# Side-chain swaps in an antibody Fv against acetolactate synthase small subunit

The target was the small subunit of acetolactate synthase from Brevibacillus, the regulatory partner of an enzyme in branched-chain amino acid synthesis. The modelled site lay mainly on two helices, with adjoining loops and a strand.

Target sequence: MNEQTIQMMVVNHPATFIRILGVYSRRGIRIDRMSINRADQQHLSNVRITVQCDSSMIDQLIKQLAKQIDVINVFKCSDRNIASKNNNQTKE

Starting Fv: VH: QVQLVQSGAEVKKPGASVKVSCKGSGYIFINQIVHWVRQAPGQRLEWIGEIVPKINSKTYNQKFKGRVTLTVDISASTAYMELSSLRSEDTAVYYCAREMDDDVGLEIWGQGTLVTVSS VL: DVVMTQSPLSLPVTPGEPASISCRSSQSLTADFGDSLLNWYLQKPGQSPQLLIYGASNRFSGVPDRFSGSGSGTDFTLKISRVEAEDVGVYYCMQTYSFTNTFGQGTKVEIK

Predicted starting complex, target first:
């Protein structure tokens, strides 16, 4: 198990955070830290969630978060910023 | 009503490739996970793989590694499965299915596409 | 890979009688404080599969209450309290715990 941080850009609608937390809750994943900060664009927020999770579970989490209606993008923050330029398939 | 509509039946020779399409509805398509499942005559359902359009993430059953390619065309709300180097044991009905939010499961299934591989 | 084993593989039933189908996985599908990530599907003759039960025990929308699911860990059961003629077909369990998905062999339910 490793500490993993997932970052999301989300539309800040009612129930957005309940749906996001549901993804973690259904898999029994404890959240160590969570932060919500407004993004530069109005009505958008950056969400960071830190968990203890193995590598197979983190990939599943990212897939399930990506399908949530108000989640615009999602990625692991354990990768340093150097990967963002060469990752044409994934948003940083 | 939400539906997945698949392309028609195909007859192929061994060694050829087949590309099956699966057309869905509306802008909801980007928020789905599209799965592909096959069923050979008289056999169990067999999961082939999945694609997550929003992040262009693909996961394949190891059995099909190197022979299957999953793609999407978001503007057309269409997913594709291409299977290459066809063998007679690839004769099956191929289904697409989608996973909605809330981790419920494969809620909507296409009608299936029969692919027959014969010499 | 997670191996899913169903029993029985063939289940002739008399209408109005109960039926029970077992599904066993090669590893636990239940996380600590989490759901059991096991689904049940019915494939009626000539049709695509349809979802019956998700999370081991939750009925999908529109599924009659004669269907119930139970179990945790490696052992799961689907029960039909009173089988009806429309319930014939092949029943599949499917695990979604790993990032790959696996179906059981299927259980063919038919009227005897």
């Amino acid at each position: 198990m490793n500490e993993q941080t997932i970052q999301m850009m989300v539309v800040n609608h009612p129930a957005t955070f309940i749906r996001i937390l549901g993804v973690y809750s259904r898999r029994g994943i404890r959240i160590d830290r969570m932060s919500i900060n407004r993004a530069d664009q109005q009505h958008l927020s950056n969400v960071r969630i830190t968990v203890q999770c193995d590598s197979s579970m983190i990939d599943q989490l990212i897939k399930q978060l990506a399908k949530q209606i108000d989640v615009i993008n999602v990625f692991k923050c354990s990768d340093r910023n150097i990967a963002s330029k060469n990752n044409n398939q994934t948003k940083e | 009503q939400v539906q997945l509509v698949q392309s028609g039946a195909e007859v192929k020779k061994p060694g050829a490739s087949v590309k099956v399409s699966c057309k869905g509805s509306g802008y909801i398509f980007i928020n789905q996970i599209v799965h592909w499942v096959r069923q050979a005559p008289g056999q169990r359902l067999e999961w082939i793989g999945e694609i997550v359009p929003k992040i262009n993430s693909k996961t394949y059953n190891q059995k099909f590694k190197g022979r299957v390619t999953l793609t999407v065309d978001i503007s057309a709300s269409t997913a594709y499965m291409e299977l290459s180097s066809l063998r007679s044991e690839d004769t099956a009905v191929y289904y697409c299915a989608r996973e909605m939010d809330d981790d419920v499961g494969l809620e909507i299934w296409g009608q299936g596409t029969l692919v027959t591989v014969s010499s | 890979d997670v191996v899913m084993t169903q029993s029985p593989l063939s289940l002739p039933v008399t209408p109005g009688e109960p039926a029970s189908i077992s599904c066993r996985s090669s590893q636990s599908l239940t996380a600590d404080f989490g759901d059991s990530l096991l689904n049940w599907y019915l494939q009626k003759p000539g049709q695509s599969p349809q979802l019956l039960i998700y999370g081991a025990s939750n009925r999908f929308s529109g599924v009659p209450d004669r269907f119930s699911g139970s179990g945790s860990g490696t052992d799961f059961t689907l029960k039909i309290s009173r089988v009806e003629a429309e319930d014939v077909g092949v029943y599949y369990c499917m695990q979604t715990y790993s990032f790959t998905n696996t179906f059981g062999q299927g259980t063919k339910v038919e009227i005897k």

All structures and binding changes described here were predicted computationally, with nothing measured at the bench. Numbering runs sequentially along each chain.

At the start, heavy-chain I33 lay against target K63 and K67. Heavy-chain E50 formed a salt bridge with target K63, heavy-chain E99 with K67, and heavy-chain D103 with R26 and K67. The light chain touched target R26, R27, S56 and M57. Each mutant was built on the current lead, initially this Fv, and compared with it.

## Heavy-chain I33N

Heavy-chain I33N was predicted to be tolerated, leaving the lead unchanged. In CDR-H1, asparagine kept the packing against target K67 but lost that against K63. Light-chain F99 moved from target S56 to R27 and Q60, and light-chain F33 met target G28, which may have compensated.

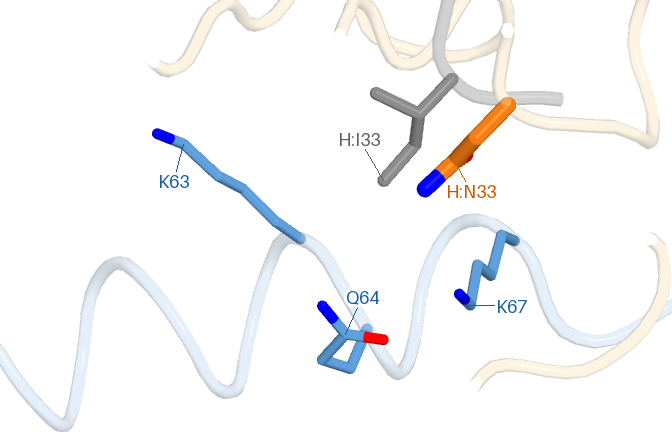
Heavy-chain I33N, with the old side chain gray, the new one orange, and target K63, Q64 and K67 blue. Each close-up shows one of several predicted models, with close polar atoms joined by dashes; only those that persist from model to model count as bonds in the text.

## Heavy-chain D102F + D103R

Heavy-chain D102F + D103R was predicted to impair binding severely. In CDR-H3, D102 had only grazed the target, whereas D103 had paired with target R26 and K67. Arginine would plausibly repel those partners, but the mutant could not be placed reliably, and neither swap was tested alone.

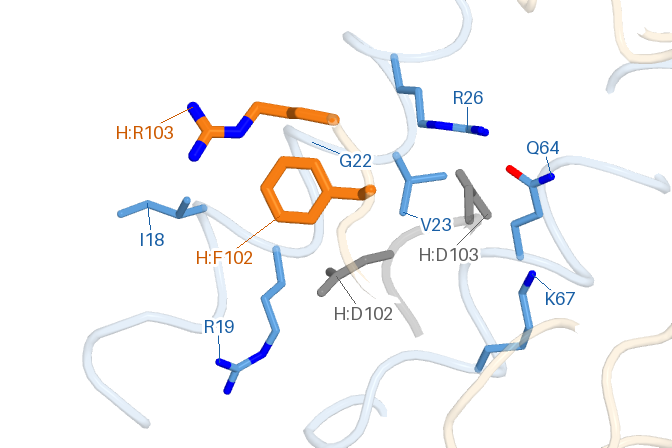
Heavy-chain D102F + D103R, with target residues including R26, Q64 and K67.

## Light-chain D35I + F99G

The predicted effect of light-chain D35I + F99G was positive, and this mutant became the current lead. In CDR-L1, I35 preserved the aspartate's packing and backbone hydrogen bond with target R26. In CDR-L3, G99 traded packing on target S56 for a backbone hydrogen bond to K63, while heavy-chain D102 gained a bond to target Q68. Removing the ring may have let the loop settle differently, though either swap could account for the gain.

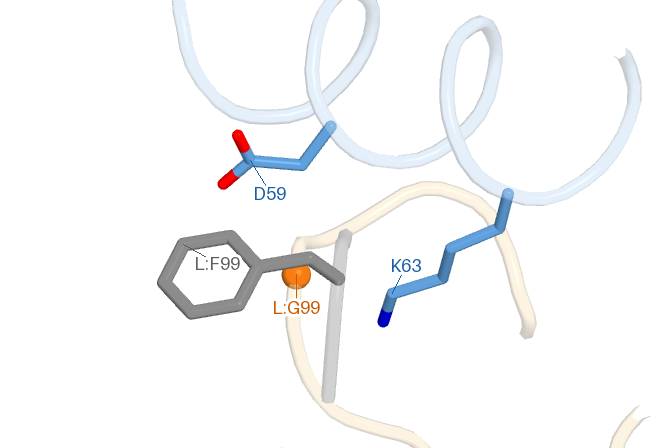
Light-chain F99G near target D59 and K63, with the old binder laid onto the new pose.

## Heavy-chain D101R

Heavy-chain D101R made no appreciable predicted difference and was not kept. Both residues bonded to target K67 through their backbone, which probably explains why reversing the side-chain charge mattered so little.

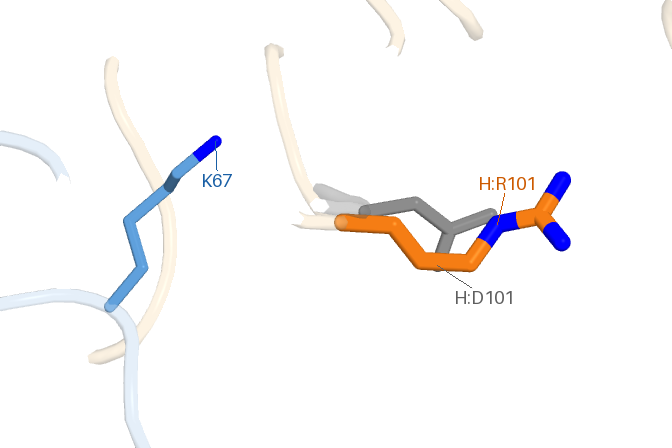
Heavy-chain D101R beside target K67.

## Light-chain F33G

Light-chain F33G was predicted to stabilize the complex and was carried forward. This CDR-L1 phenylalanine had merely brushed target S25 and G28. Glycine formed a backbone-to-backbone hydrogen bond with target R27, and light-chain I35 gained packing on the same arginine. A smaller, more flexible residue probably let the main chain approach.

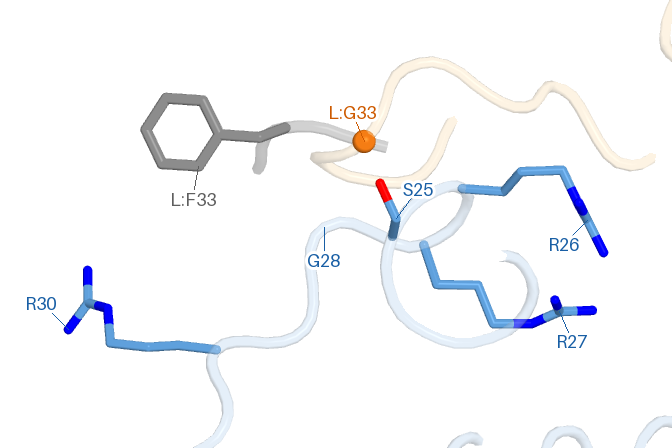
Light-chain F33G with target S25, R26, R27, G28 and R30.

## Heavy-chain I33V

By the score, heavy-chain I33V was inferior to the current lead. Valine, one carbon smaller, reached target K67 but not K63, and light-chain I35 lost its packing on target R27. Poorer packing may have contributed, although asparagine had given up K63 without penalty in the starting background.

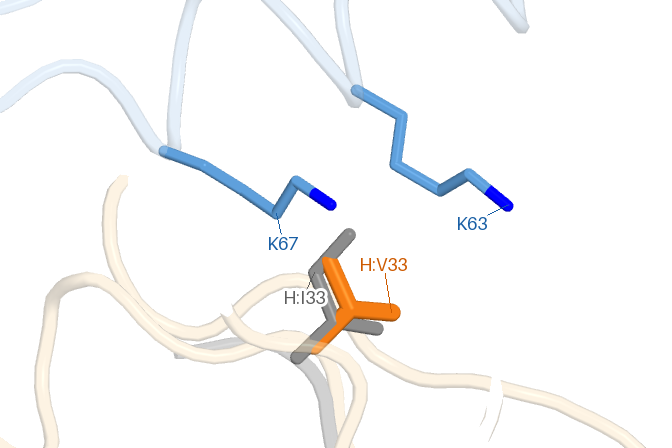
Heavy-chain I33V beside target K63 and K67.

## Heavy-chain I55W + N56H

Heavy-chain I55W + N56H was predicted to be highly damaging. In the lead's CDR-H2, I55 rested on target V74 and N56 hardly reached target N86. Tryptophan may have been too bulky beside the strand, but without a dependable model of the mutant complex, neither swap could be singled out.

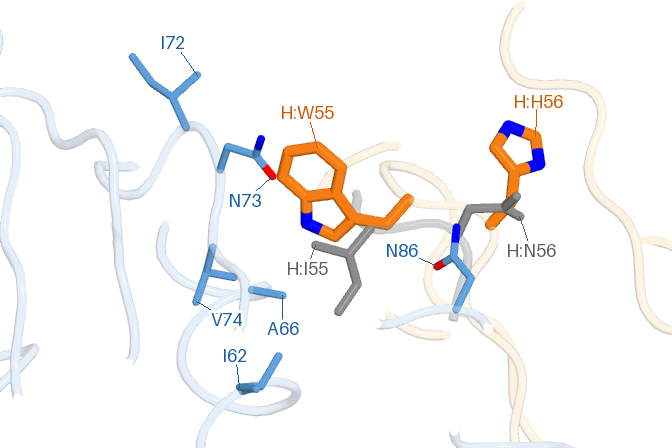
Heavy-chain I55W + N56H laid onto the earlier design's pose, with target residues including A66, V74 and N86.

## Heavy-chain I33E

For heavy-chain I33E, the predicted effect was strongly negative. Glutamate gained a salt bridge with target K67 but lost the packing on K63. Heavy-chain D103 also let go of target Q64, and light-chain I35 of target R27. With heavy-chain E50 and E99 already serving these lysines, another carboxylate may have cost more in desolvation and repulsion than it returned.

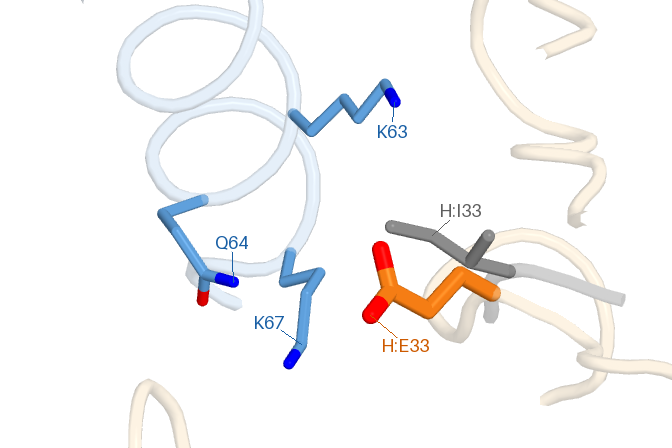
Heavy-chain I33E with target K63, Q64 and K67.

## Heavy-chain V104D

Heavy-chain V104D was predicted to improve binding and joined the current lead. Valine had made no persistent contact, whereas aspartate hydrogen-bonded to target Q60. Its CDR-H3 neighbours rearranged, with M100 and D103 gaining backbone bonds to target K67, and D102 to target R26. These gains apparently outweighed the loss of bonds from heavy-chain T59, D101 and D102 to target K63, K67 and Q68, respectively.

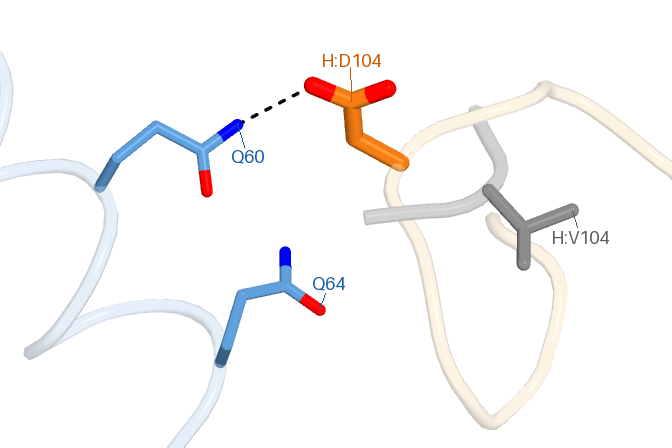
Heavy-chain V104D near target Q60 and Q64, with the old binder laid onto the new pose.

## Light-chain I35R + Y97K

Light-chain I35R + Y97K scored about level with the current lead and was set aside. R35 still lay against target R27, but K97 lost the tyrosine's hydrogen bond to target D54 and its packing on S56 and M57. Heavy-chain D103 also lost a salt bridge with target R27. New backbone bonds from heavy-chain D101 and D102 to target K67 and R27 may have offset these losses.

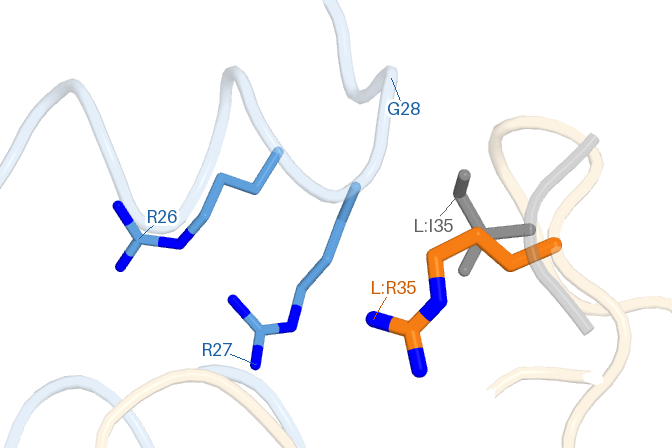
Light-chain I35R beside target R26, R27 and G28.

## Heavy-chain E99H

Heavy-chain E99H was predicted to destabilize the complex. This CDR-H3 glutamate had hydrogen-bonded to target Q64 and formed a salt bridge with K67. Histidine, usually uncharged, only leaned on K67, suggesting that packing could not replace those polar interactions.

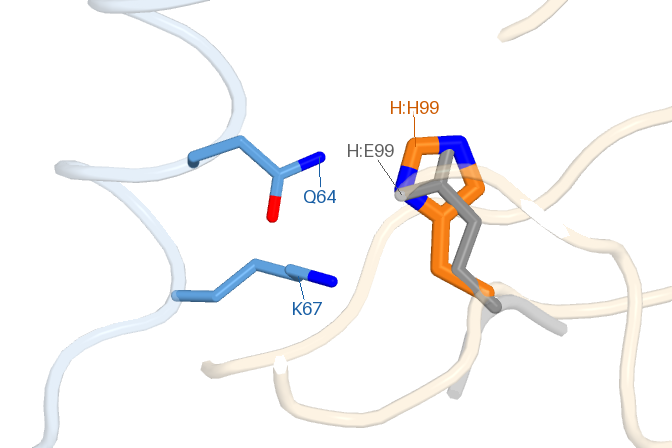
Heavy-chain E99H with target Q64 and K67.

## Heavy-chain I33N on the current lead

In this later background, heavy-chain I33N again had a neutral predicted effect and was not adopted. Asparagine stayed against target K67 and exchanged packing on K63 for a hydrogen bond to its backbone, a substitute that valine's side chain could not offer.

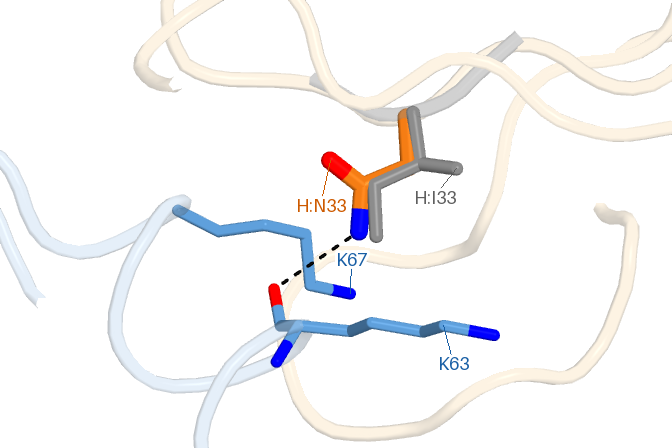
Heavy-chain I33N beside target K63 and K67.

## Light-chain Y97L

Light-chain Y97L was predicted to be tolerated, and the lead stood. Leucine retained contact with target S56 while losing M57 and the hydrogen bond to D54. Those two CDR-L3 contacts therefore seemed dispensable.

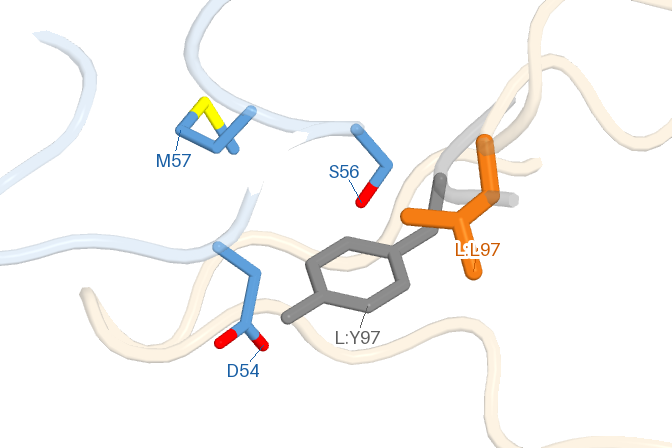
Light-chain Y97L with target D54, S56 and M57.

## Heavy-chain M100E + light-chain I35D

Together, heavy-chain M100E + light-chain I35D had a negative predicted effect. Heavy-chain E100 kept the backbone bond to target K67, but light-chain D35 no longer packed against target R27. Light-chain D32, L37 and Y97 also lost packing on target M1, Q60 and S56, respectively. These losses hinted at the light-chain swap, although the added heavy-chain charge could have contributed.

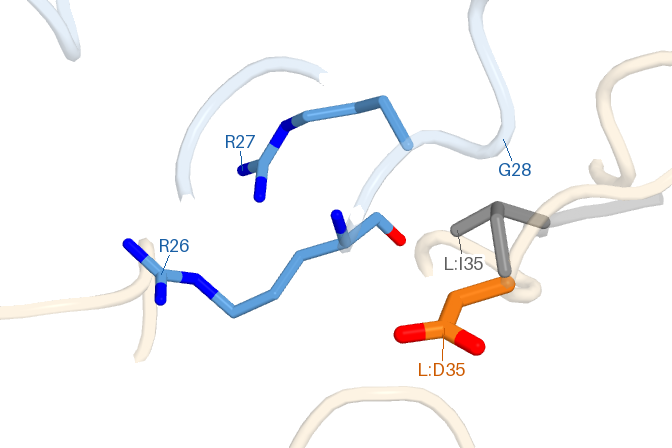
Light-chain I35D near target R26, R27 and G28.

## Light-chain S98R

Light-chain S98R left predicted binding essentially unchanged and was not retained. Serine and arginine alike only skimmed target S56, so the added charge found no evident partner.

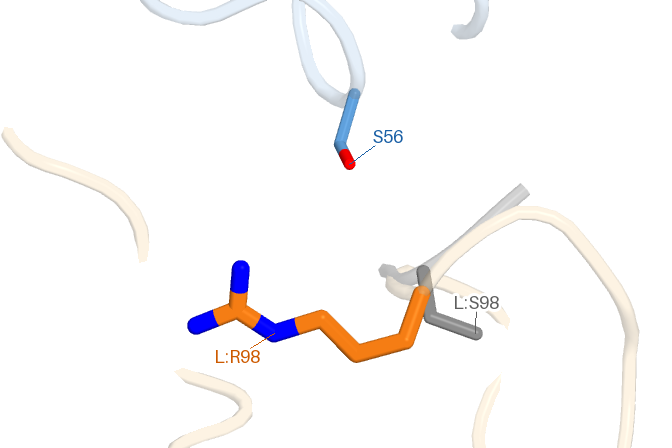
Light-chain S98R beside target S56.

## Light-chain S98M

With light-chain S98M, the prediction was also neutral, and serine stayed. Methionine made the same marginal contact with target S56, suggesting that this CDR-L3 position offered little surface for a hydrophobic side chain to cover.

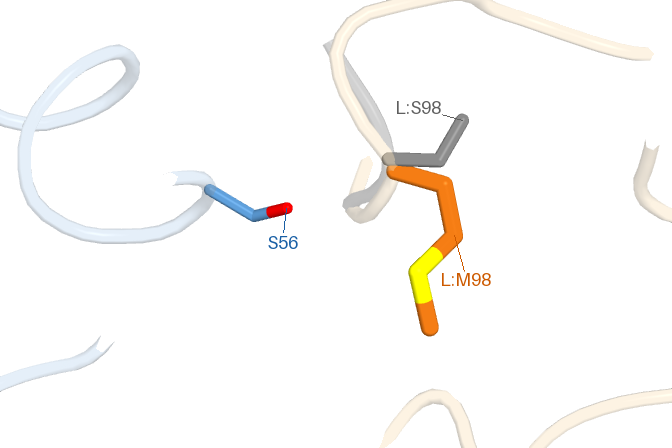
Light-chain S98M beside target S56.

## Heavy-chain I33D + D103G

Heavy-chain I33D + D103G was far inferior by the score. D33 lost the packing on target K63 and K67, while G103 made backbone bonds to target Q64 and K67 but forfeited the salt bridge with R27. The result fitted the poor showing of glutamate at heavy-chain 33, though the two swaps could not be separated.

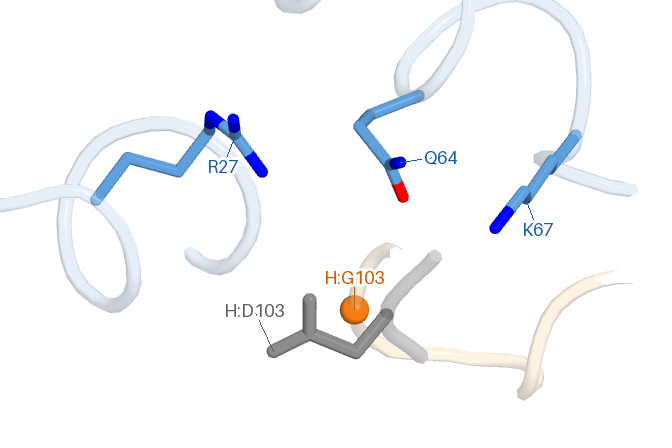
Heavy-chain D103G with target R27, Q64 and K67.

## Light-chain I35V + G99K

Light-chain I35V + G99K was predicted to be tolerated and did not displace the lead. Valine preserved the packing on target R27. G99 by then scarcely reached target K63, and lysine made no lasting contact, so there was apparently little to lose.

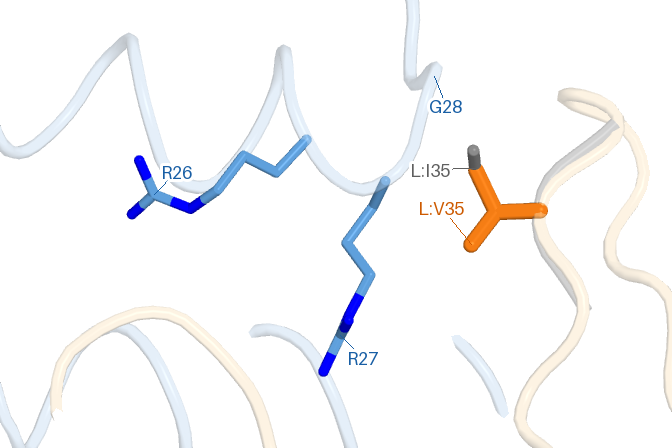
Light-chain I35V near target R26, R27 and G28.

## The final design

The best design combined light-chain F33G + D35I + F99G with heavy-chain V104D. It was far superior to the start by the score, and its interface was predicted with confidence.

Final Fv: VH: QVQLVQSGAEVKKPGASVKVSCKGSGYIFINQIVHWVRQAPGQRLEWIGEIVPKINSKTYNQKFKGRVTLTVDISASTAYMELSSLRSEDTAVYYCAREMDDDDGLEIWGQGTLVTVSS VL: DVVMTQSPLSLPVTPGEPASISCRSSQSLTADGGISLLNWYLQKPGQSPQLLIYGASNRFSGVPDRFSGSGSGTDFTLKISRVEAEDVGVYYCMQTYSGTNTFGQGTKVEIK

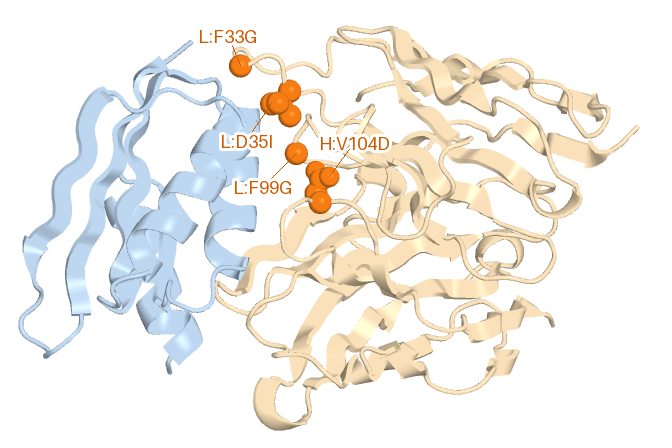
The whole final complex, with the target pale blue, the binder pale orange, and side chains that differ from the start as orange spheres.

## What this target wants from a binder

The predictions favored well-placed acids against this basic, polar site. Heavy-chain E50 paired with target K63, heavy-chain E99 with Q64 and K67, heavy-chain D103 with R27, and heavy-chain D104 with Q60. Single swaps supported E99 and D104 directly. Heavy-chain K54, never varied, bonded to the backbone of target A66, Q68 and V71, while heavy-chain I55 rested on A66.

Heavy-chain 33, against the two target lysines, did best with isoleucine or asparagine. Near target R27, the models favored glycine at light-chain 33 and a side chain able to pack at light-chain 35, where isoleucine, valine and arginine all served in paired swaps. Heavy-chain 101 and light-chain 97 to 99 accepted varied chemistry.

The predictions argued against valine and especially acids at heavy-chain 33, and against histidine at heavy-chain 99. Paired swaps also cautioned, less conclusively, against removing heavy-chain D103, enlarging heavy-chain 55 and 56, or placing aspartate at light-chain 35. A nearby positive charge on the target was not enough to make an acid advantageous in the models.